# Reading an antibody interface on PRTRC system protein C

The binder covers a helical stretch of the target and the loops beside it, a surface that mixes acidic side chains with nonpolar and aromatic ones. The target is PRTRC system protein C from Acidithiobacillus, possibly just one domain of it, and the binder is an antibody Fv. All structures and binding effects here come from computation, not experiment.

Target: MQEAMQMKFMYNGVELPAPEGATPAQVKDDLAAAFYPELNTAEIRGPRIEGNTMVYEFVRAAGTKGKGGH

Starting binder: VH: QVQLVQSGGEVKKPGASVKVSCKASGYTLTKGAVSWVRQAPGQGLEWMGWILLRYRFAKYAQKVQGRVSMTIDTHTSTANMELRSLRSDDTAVYYCAKIVAVEDSSGYYYRYDVWGQGTTVTVSS VL: DVVMTQSPLSLPVTLGQPASISCRSSQSLVDSNGLTSLSWFQQRPGQSPRRLIYKNSKRASGVPDRFSGSGSGTDFTLKISRVEAEDVGVYYCMQESPFLATFGGGTKVEIK

The two are predicted to dock like this:
Amino acid sequence: MQEAMQMKFMYNGVELPAPEGATPAQVKDDLAAAFYPELNTAEIRGPRIEGNTMVYEFVRAAGTKGKGGH
Amino acid sequence: QVQLVQSGGEVKKPGASVKVSCKASGYTLTKGAVSWVRQAPGQGLEWMGWILLRYRFAKYAQKVQGRVSMTIDTHTSTANMELRSLRSDDTAVYYCAKIVAVEDSSGYYYRYDVWGQGTTVTVSS
Amino acid sequence: DVVMTQSPLSLPVTLGQPASISCRSSQSLVDSNGLTSLSWFQQRPGQSPRRLIYKNSKRASGVPDRFSGSGSGTDFTLKISRVEAEDVGVYYCMQESPFLATFGGGTKVEIK
């Protein structure tokens, strides 16, 4: 039996869908293109270790909202 | 510039399968997702699922789980949806769609969809 | 499962007058940042759907400013400030939380 660390990706308290083997940057880029364009400027935080899982979190850049809105 | 062109309509018998194709022109399907939505005659829109293009990783609506497969052919820039074990209530127009998101120089994100023209699938005995 | 309920099912409108369409969700659509994963779509007769509004209140690219979305929690509204003939069609709300979308039943807008 072989065990590998699993990865989990979080945004806004919600676990994001990602296949095994994707890097945090790839997951961020794909989900920005698919669902969450605000992730293009998000910070990748982590990992933190929870058991056999590395948990990464995407955190929005606060400054984007401060530019002269519509 | 970016267009999604779907395959032609089909008539199928119950128990058969159908494969609907969705070809991109004006760009290559390499990242993001393609979503599939259907609409039975005289009815509303029903989401069927999406596929993440880089990984070919898909999620499906519970109603079609186990009967549907969504795939991507990157050489032809074509997304495909196959629905198996067809029933009469699978009669619908099937749409593919892709969200395109753009960050401009001001930091705002512009978002729009590209939708295919729809593919009519008729399931009749 | 999140159920989306629209009202009215049919909305006869007068050209140049305002119109409102309601959408209610079976549970709150507000995320931990206070953002709402709700979209509005328009489907003109014989056409593919078109996204009008995303994240409750943001207009998609190319959508006229007479369309606006508002609401919070479980109650949402699409407003057309002055109805034009090209606004005839069926309007759908949709929630996307998380990654499993659900459409409302639709509201048919037609000219009186």

Numbering runs sequentially along each chain. Each trial is compared with the reference, the best design so far.

## 1. What do heavy-chain Y to A at position 55 and G to E at position 107 do?

Y55, in CDR-H2, rests against target P19, A22 and D30 and hydrogen-bonds to D30. G107, in CDR-H3, grazes target K67. The variant is expected to be a stronger binder and becomes the reference.

A55 only brushes P19 and D30, E107 brushes K65, and light-chain S32 loses a hydrogen bond. These contacts do not explain the gain, though an acid may suit the nearby target lysines.

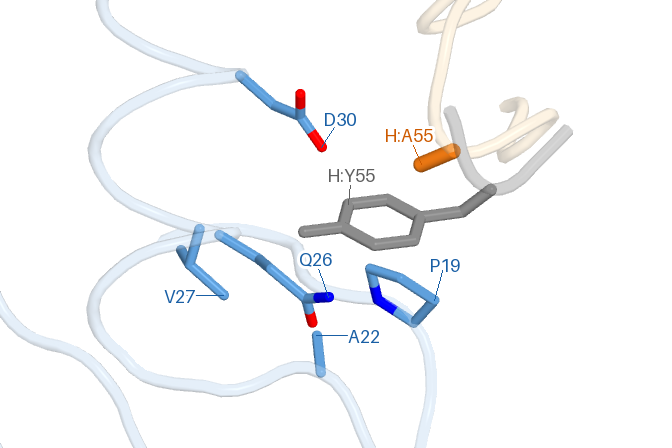
Heavy-chain Y to A at position 55 near target P19, A22 and D30, with the old side chain gray, the new one orange and target residues blue. Each close-up shows one of several predicted models, with close polar atoms joined by dashes; the text follows the consensus of the predictions, so the two can differ.

## 2. How do heavy-chain G to V at position 32 and K to H at position 59 fare?

G32, in CDR-H1, lightly touches target A33 and A34, while K59 lies against target P17. Computed binding goes down, so the reference stays.

No reliable pose emerges. Valine may crowd the helix where glycine fits, but either edit could be responsible.

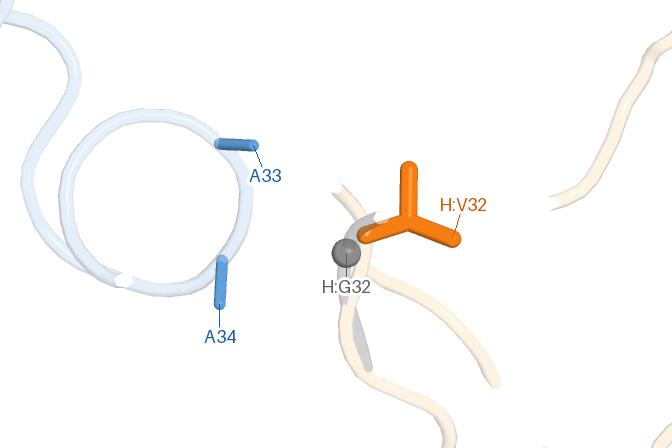
Heavy-chain G to V at position 32, with target A33 and A34.

## 3. What about heavy-chain G to I at position 32 with Y to V at position 109?

G32 skims target A33 and A34, and Y109, in CDR-H3, leans on target P37, E38 and N40. The pair comes out far behind in the prediction and is dropped.

Again the complex cannot be placed confidently. Crowding at position 32 is plausible, although removing the tyrosine could also matter.

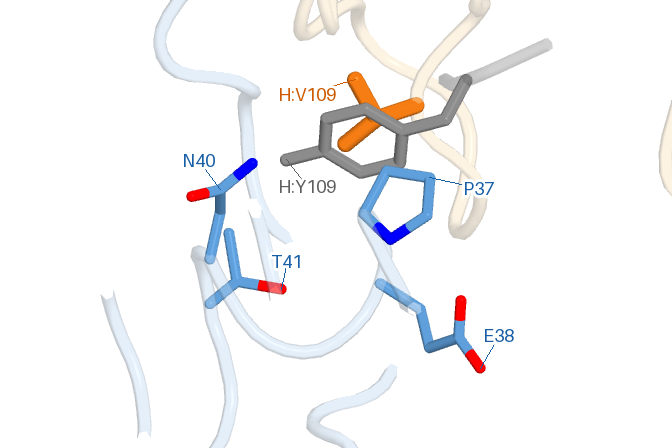
Heavy-chain Y to V at position 109, with target P37, E38, N40 and T41.

## 4. What follows from heavy-chain S to R at position 106 and Y to A at position 108?

S106 has no lasting target contact, and Y108 touches H70 at the target's end. Predicted binding is about level, and the reference stands.

Neither new residue holds a contact, and heavy-chain R111 loses its hydrogen bond to the target F35 backbone. The H70 contact appears dispensable.

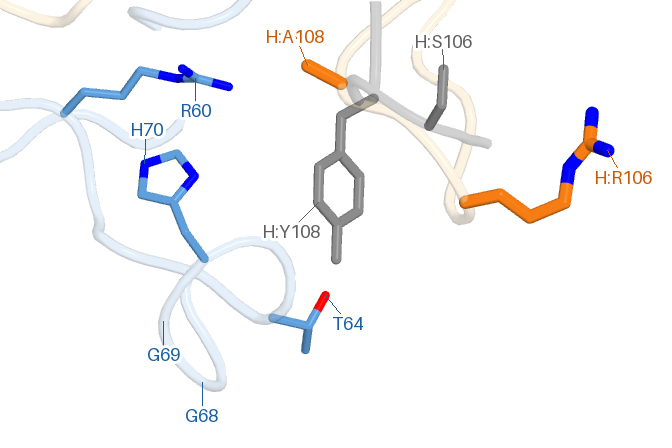
Heavy-chain Y to A at position 108 and S to R at position 106, with target R60, T64 and H70.

## 5. How does the binder take heavy-chain A to V at position 33 and Y to T at position 109?

A33, in CDR-H1, sits against target A34 and F35, while Y109 covers target P37, E38 and N40. The edits are predicted to boost binding, and both carry forward.

The pose shifts, with V33 against A34 and T109 just reaching P37. Heavy-chain R111 and light-chain D31 lose hydrogen bonds. Valine may fill the nonpolar space better, or the smaller threonine may let the binder settle.

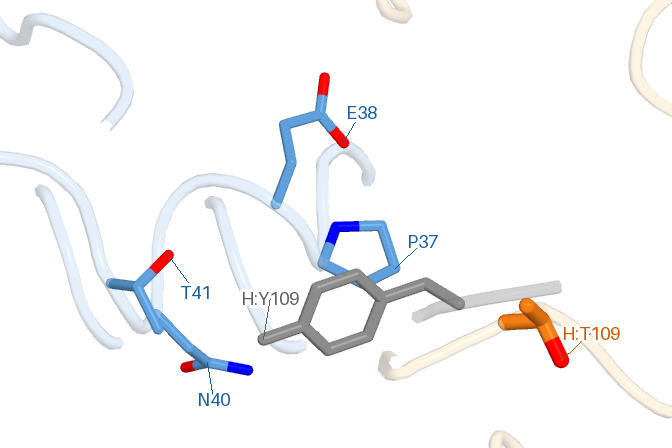
Heavy-chain Y to T at position 109, with target P37, E38, N40 and T41.

## 6. What comes of heavy-chain F to Q at position 57 and Y to L at position 108?

F57, in CDR-H2, lies along target P17, A18 and P19, and Y108 now touches target P37. Computed binding hardly moves, so neither edit is kept.

In a shifted pose, Q57 touches P19 and hydrogen-bonds to the target E20 backbone, while L108 loses contact. Heavy-chain G32 and L53 gain backbone hydrogen bonds to target D30, but R54 loses its salt bridge there. Gains and losses may cancel.

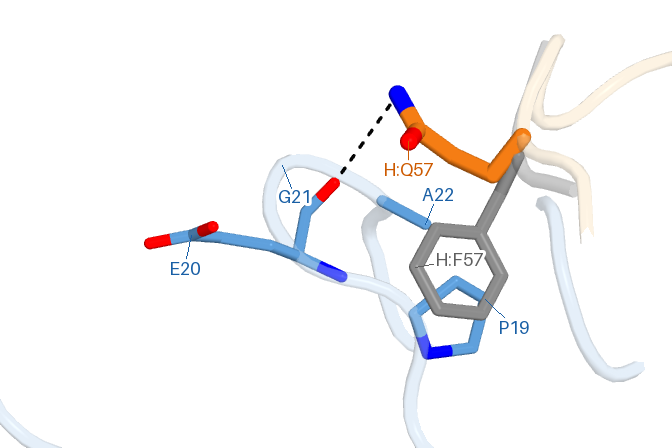
Heavy-chain F to Q at position 57 near target P19 and E20, with the old binder laid onto the new pose.

## 7. Where do heavy-chain G to L at position 32 and S to L at position 105 lead?

G32 grazes target A33 and A34, whereas S105 has no steady partner. This variant is expected to be a much weaker binder and is set aside.

It yields no trustworthy pose. The recurrence with different partner edits points to limited room at position 32.

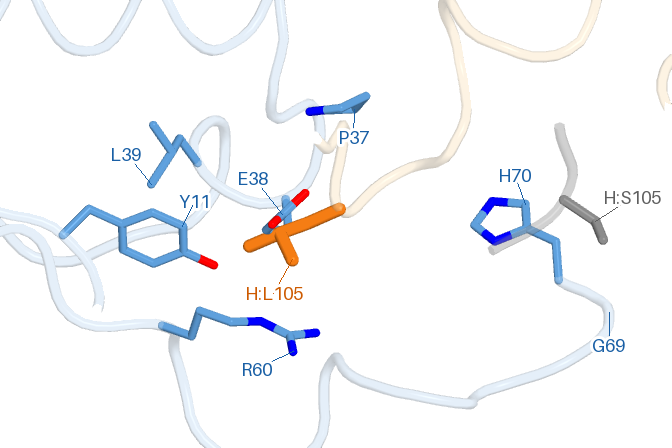
Heavy-chain S to L at position 105 near target Y11, P37 and E38, with the variant laid onto the earlier design's pose.

## 8. What happens with heavy-chain R to K at position 54 and S to W at position 105?

R54, in CDR-H2, forms salt bridges with target D29 and D30 and nestles against D30. S105 holds no contact. The edits are predicted to diminish binding, leaving the reference in place.

K54 keeps only the D29 bridge, and W105 reaches target G66 and K67. Lysine may cover this helix face less well than arginine's broad tip, though the tryptophan could also cost something.

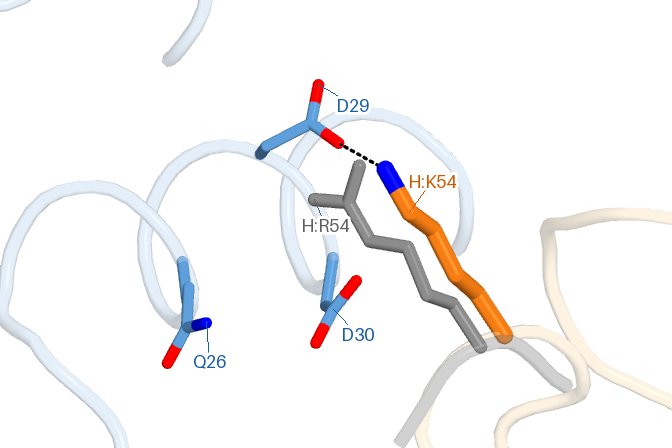
Heavy-chain R to K at position 54, with target Q26, D29 and D30.

## 9. Do heavy-chain F to Y at position 57 and T to N at position 109 matter?

F57 spans target P17, A18 and P19, and T109 skims target P37. The prediction is essentially a tie, and the reference is retained.

Y57 keeps the same partners, as suits an aromatic ring against prolines. N109 loses a contact that was probably marginal.

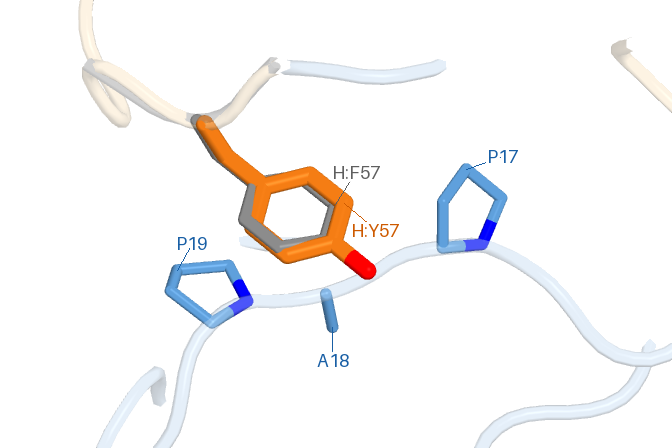
Heavy-chain F to Y at position 57, with target P17, A18 and P19.

## 10. What is the effect of heavy-chain L to F at position 52 and light-chain L to F at position 29?

L52, in CDR-H2, only brushes target D30, L31, A34 and F35. L29, in CDR-L1, has no steady target contact. Computed binding goes up, and this becomes the reference.

F52 presses against D30 and F35, while F29 stays out of contact. As the pose shifts, heavy-chain G32 and L53 gain backbone hydrogen bonds to D30 and V33 reaches F35. Heavy-chain R54 loses its D30 salt bridge, and W50 and A55 leave the target prolines. The larger ring probably fills a loose spot, although the edits are not tested separately.

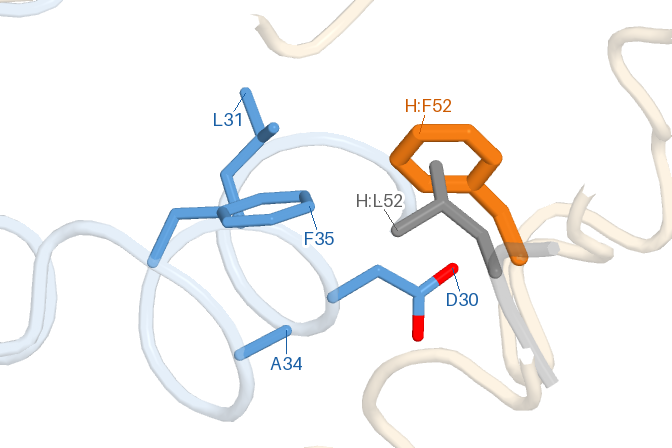
Heavy-chain L to F at position 52, with target D30, L31, A34 and F35.

## 11. How do heavy-chain G to E at position 32 and light-chain P to L at position 98 play out?

The G32 backbone now hydrogen-bonds to target D30. P98, in CDR-L3, sits among target L16, P17, L31 and Y36. The variant falls far behind in the prediction and is discarded.

No dependable pose results. Glutamate would bring bulk and negative charge near D30, and leucine might overfill the P98 site.

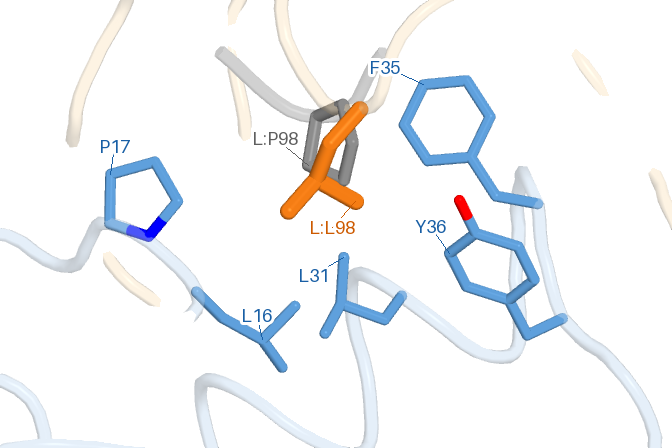
Light-chain P to L at position 98, with target L16, P17, L31, F35 and Y36.

## 12. What do heavy-chain F to L at position 57 and light-chain S to K at position 57 bring?

F57 rests on target P17 and P19, while S57, in CDR-L2, holds no contact. A weaker binder is expected, so the reference remains.

L57 keeps both prolines, K57 finds no partner, and light-chain P98 gains target F35. The contacts leave the decline unexplained.

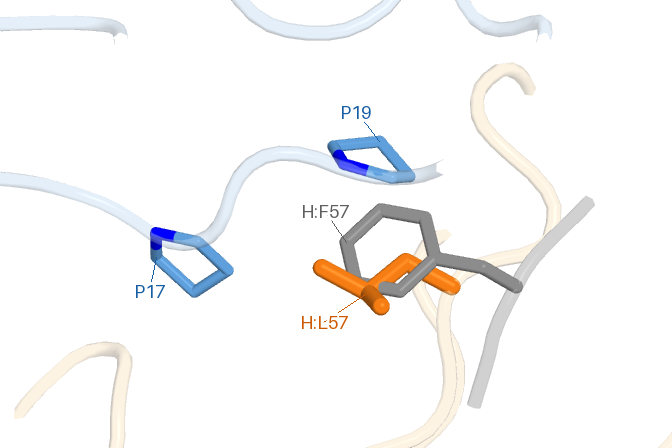
Heavy-chain F to L at position 57, with target P17 and P19.

## 13. What results from heavy-chain R to S at position 54 and Y to K at position 110?

R54 lies against target Q26 and D30, forms a salt bridge with D29, and hydrogen-bonds to D30 through its backbone. Y110 has no steady target contact. Computed binding goes down sharply, and neither edit survives.

S54 keeps just a hydrogen bond to D30. Heavy-chain L53 loses its own bond there, and V33 leaves F35. Serine is probably too small to cover the helix, though K110, also out of contact, might disturb CDR-H3.

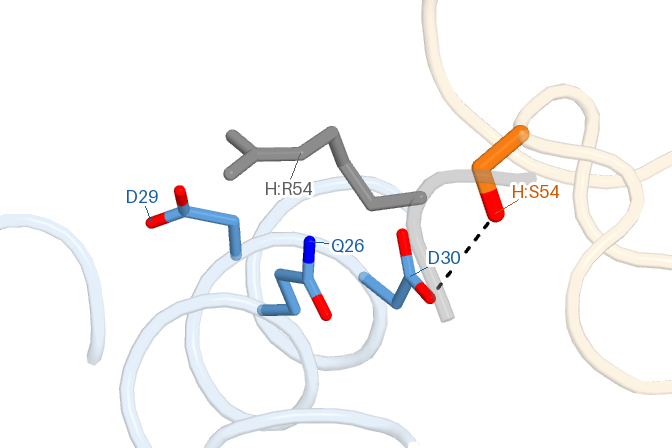
Heavy-chain R to S at position 54, with target Q26, D29 and D30.

## 14. What about heavy-chain F to Y at position 57 with light-chain L to M at position 35?

F57 covers target P17 and P19. L35, in CDR-L1, fits against target Y11, V14 and Y36, with a backbone hydrogen bond to Y36. The pair comes out behind in the prediction and is not kept.

The contacts are unchanged and offer no explanation. Since Y57 was tolerated in trial 9, the more flexible methionine is the likelier cause, although the pose has since shifted.

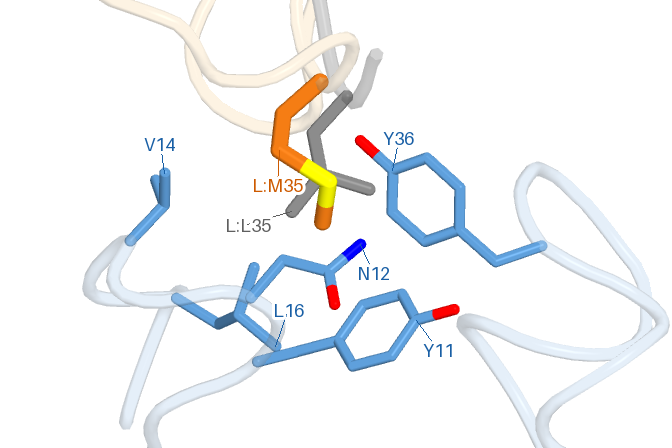
Light-chain L to M at position 35, with target Y11, V14, L16 and Y36.

## 15. How do heavy-chain R to Y at position 54 and light-chain P to V at position 98 compare with the reference?

R54 engages target Q26, D29 and D30, and P98 touches target L16, P17, L31 and Y36. Predicted binding stays about the same, so the reference holds.

Y54 gives up the salt bridge but lies against Q26 and D29 and keeps the backbone bond to D30. V98 retains all of proline's partners. Heavy-chain A101 gains target F35, and light-chain N33 bonds to the target N12 backbone. A broad side chain at position 54 may substitute for charge.

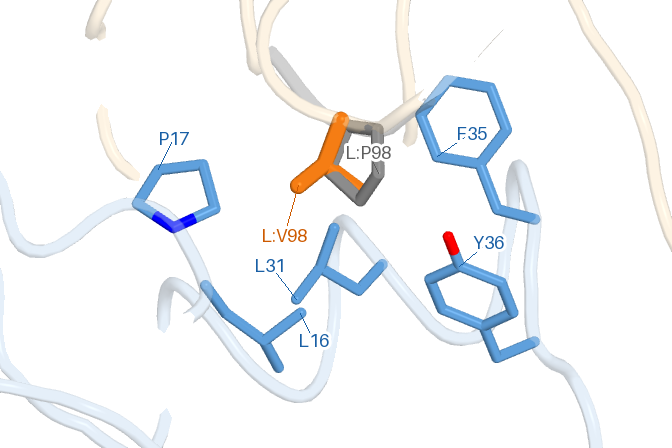
Light-chain P to V at position 98, with target L16, P17, L31, F35 and Y36.

## What does this target want from a binder?

The best design comes from trial 10 and combines the edits of trials 1, 5 and 10. It is expected to be a far stronger binder than the start, with moderate confidence in the modelled interface.

Final binder: VH: QVQLVQSGGEVKKPGASVKVSCKASGYTLTKGVVSWVRQAPGQGLEWMGWIFLRARFAKYAQKVQGRVSMTIDTHTSTANMELRSLRSDDTAVYYCAKIVAVEDSSEYTYRYDVWGQGTTVTVSS VL: DVVMTQSPLSLPVTLGQPASISCRSSQSFVDSNGLTSLSWFQQRPGQSPRRLIYKNSKRASGVPDRFSGSGSGTDFTLKISRVEAEDVGVYYCMQESPFLATFGGGTKVEIK

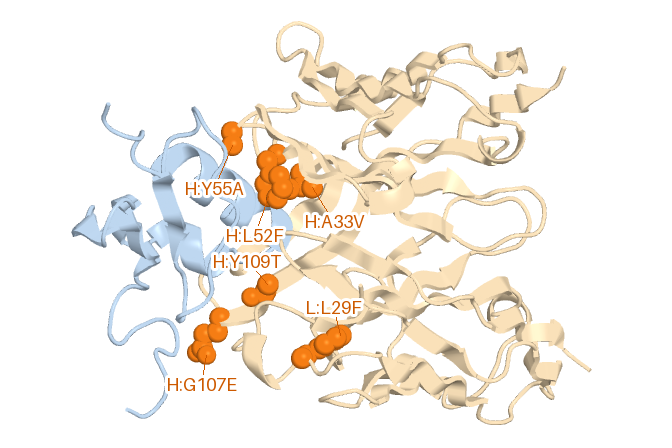
The final complex, with the target pale blue, the binder pale orange and side chains that differ from the start as orange spheres.

The predictions favor nonpolar packing around target A34 and F35, supplied by heavy-chain V33, W50, F52 and I99. Target D30 takes backbone hydrogen bonds from heavy-chain positions 32 and 53 to 55. Position 54 appears to need a large, broad side chain, either arginine pairing with target D29 or tyrosine. Heavy-chain F57 covers the target's loop prolines, though tyrosine and glutamine are tolerated in some combinations. Smaller residues serve at heavy-chain positions 55 and 109.

On the light chain, the predictions favor leucine at position 35 and compact proline or valine at position 98, both against the nonpolar patch around target Y36.

Above all, they favor keeping glycine at heavy-chain position 32, since every variant replacing it lacks a reliable pose. Serine or lysine at heavy-chain position 54 also looks best avoided. Because all edits come in pairs, these single-position preferences remain inferences.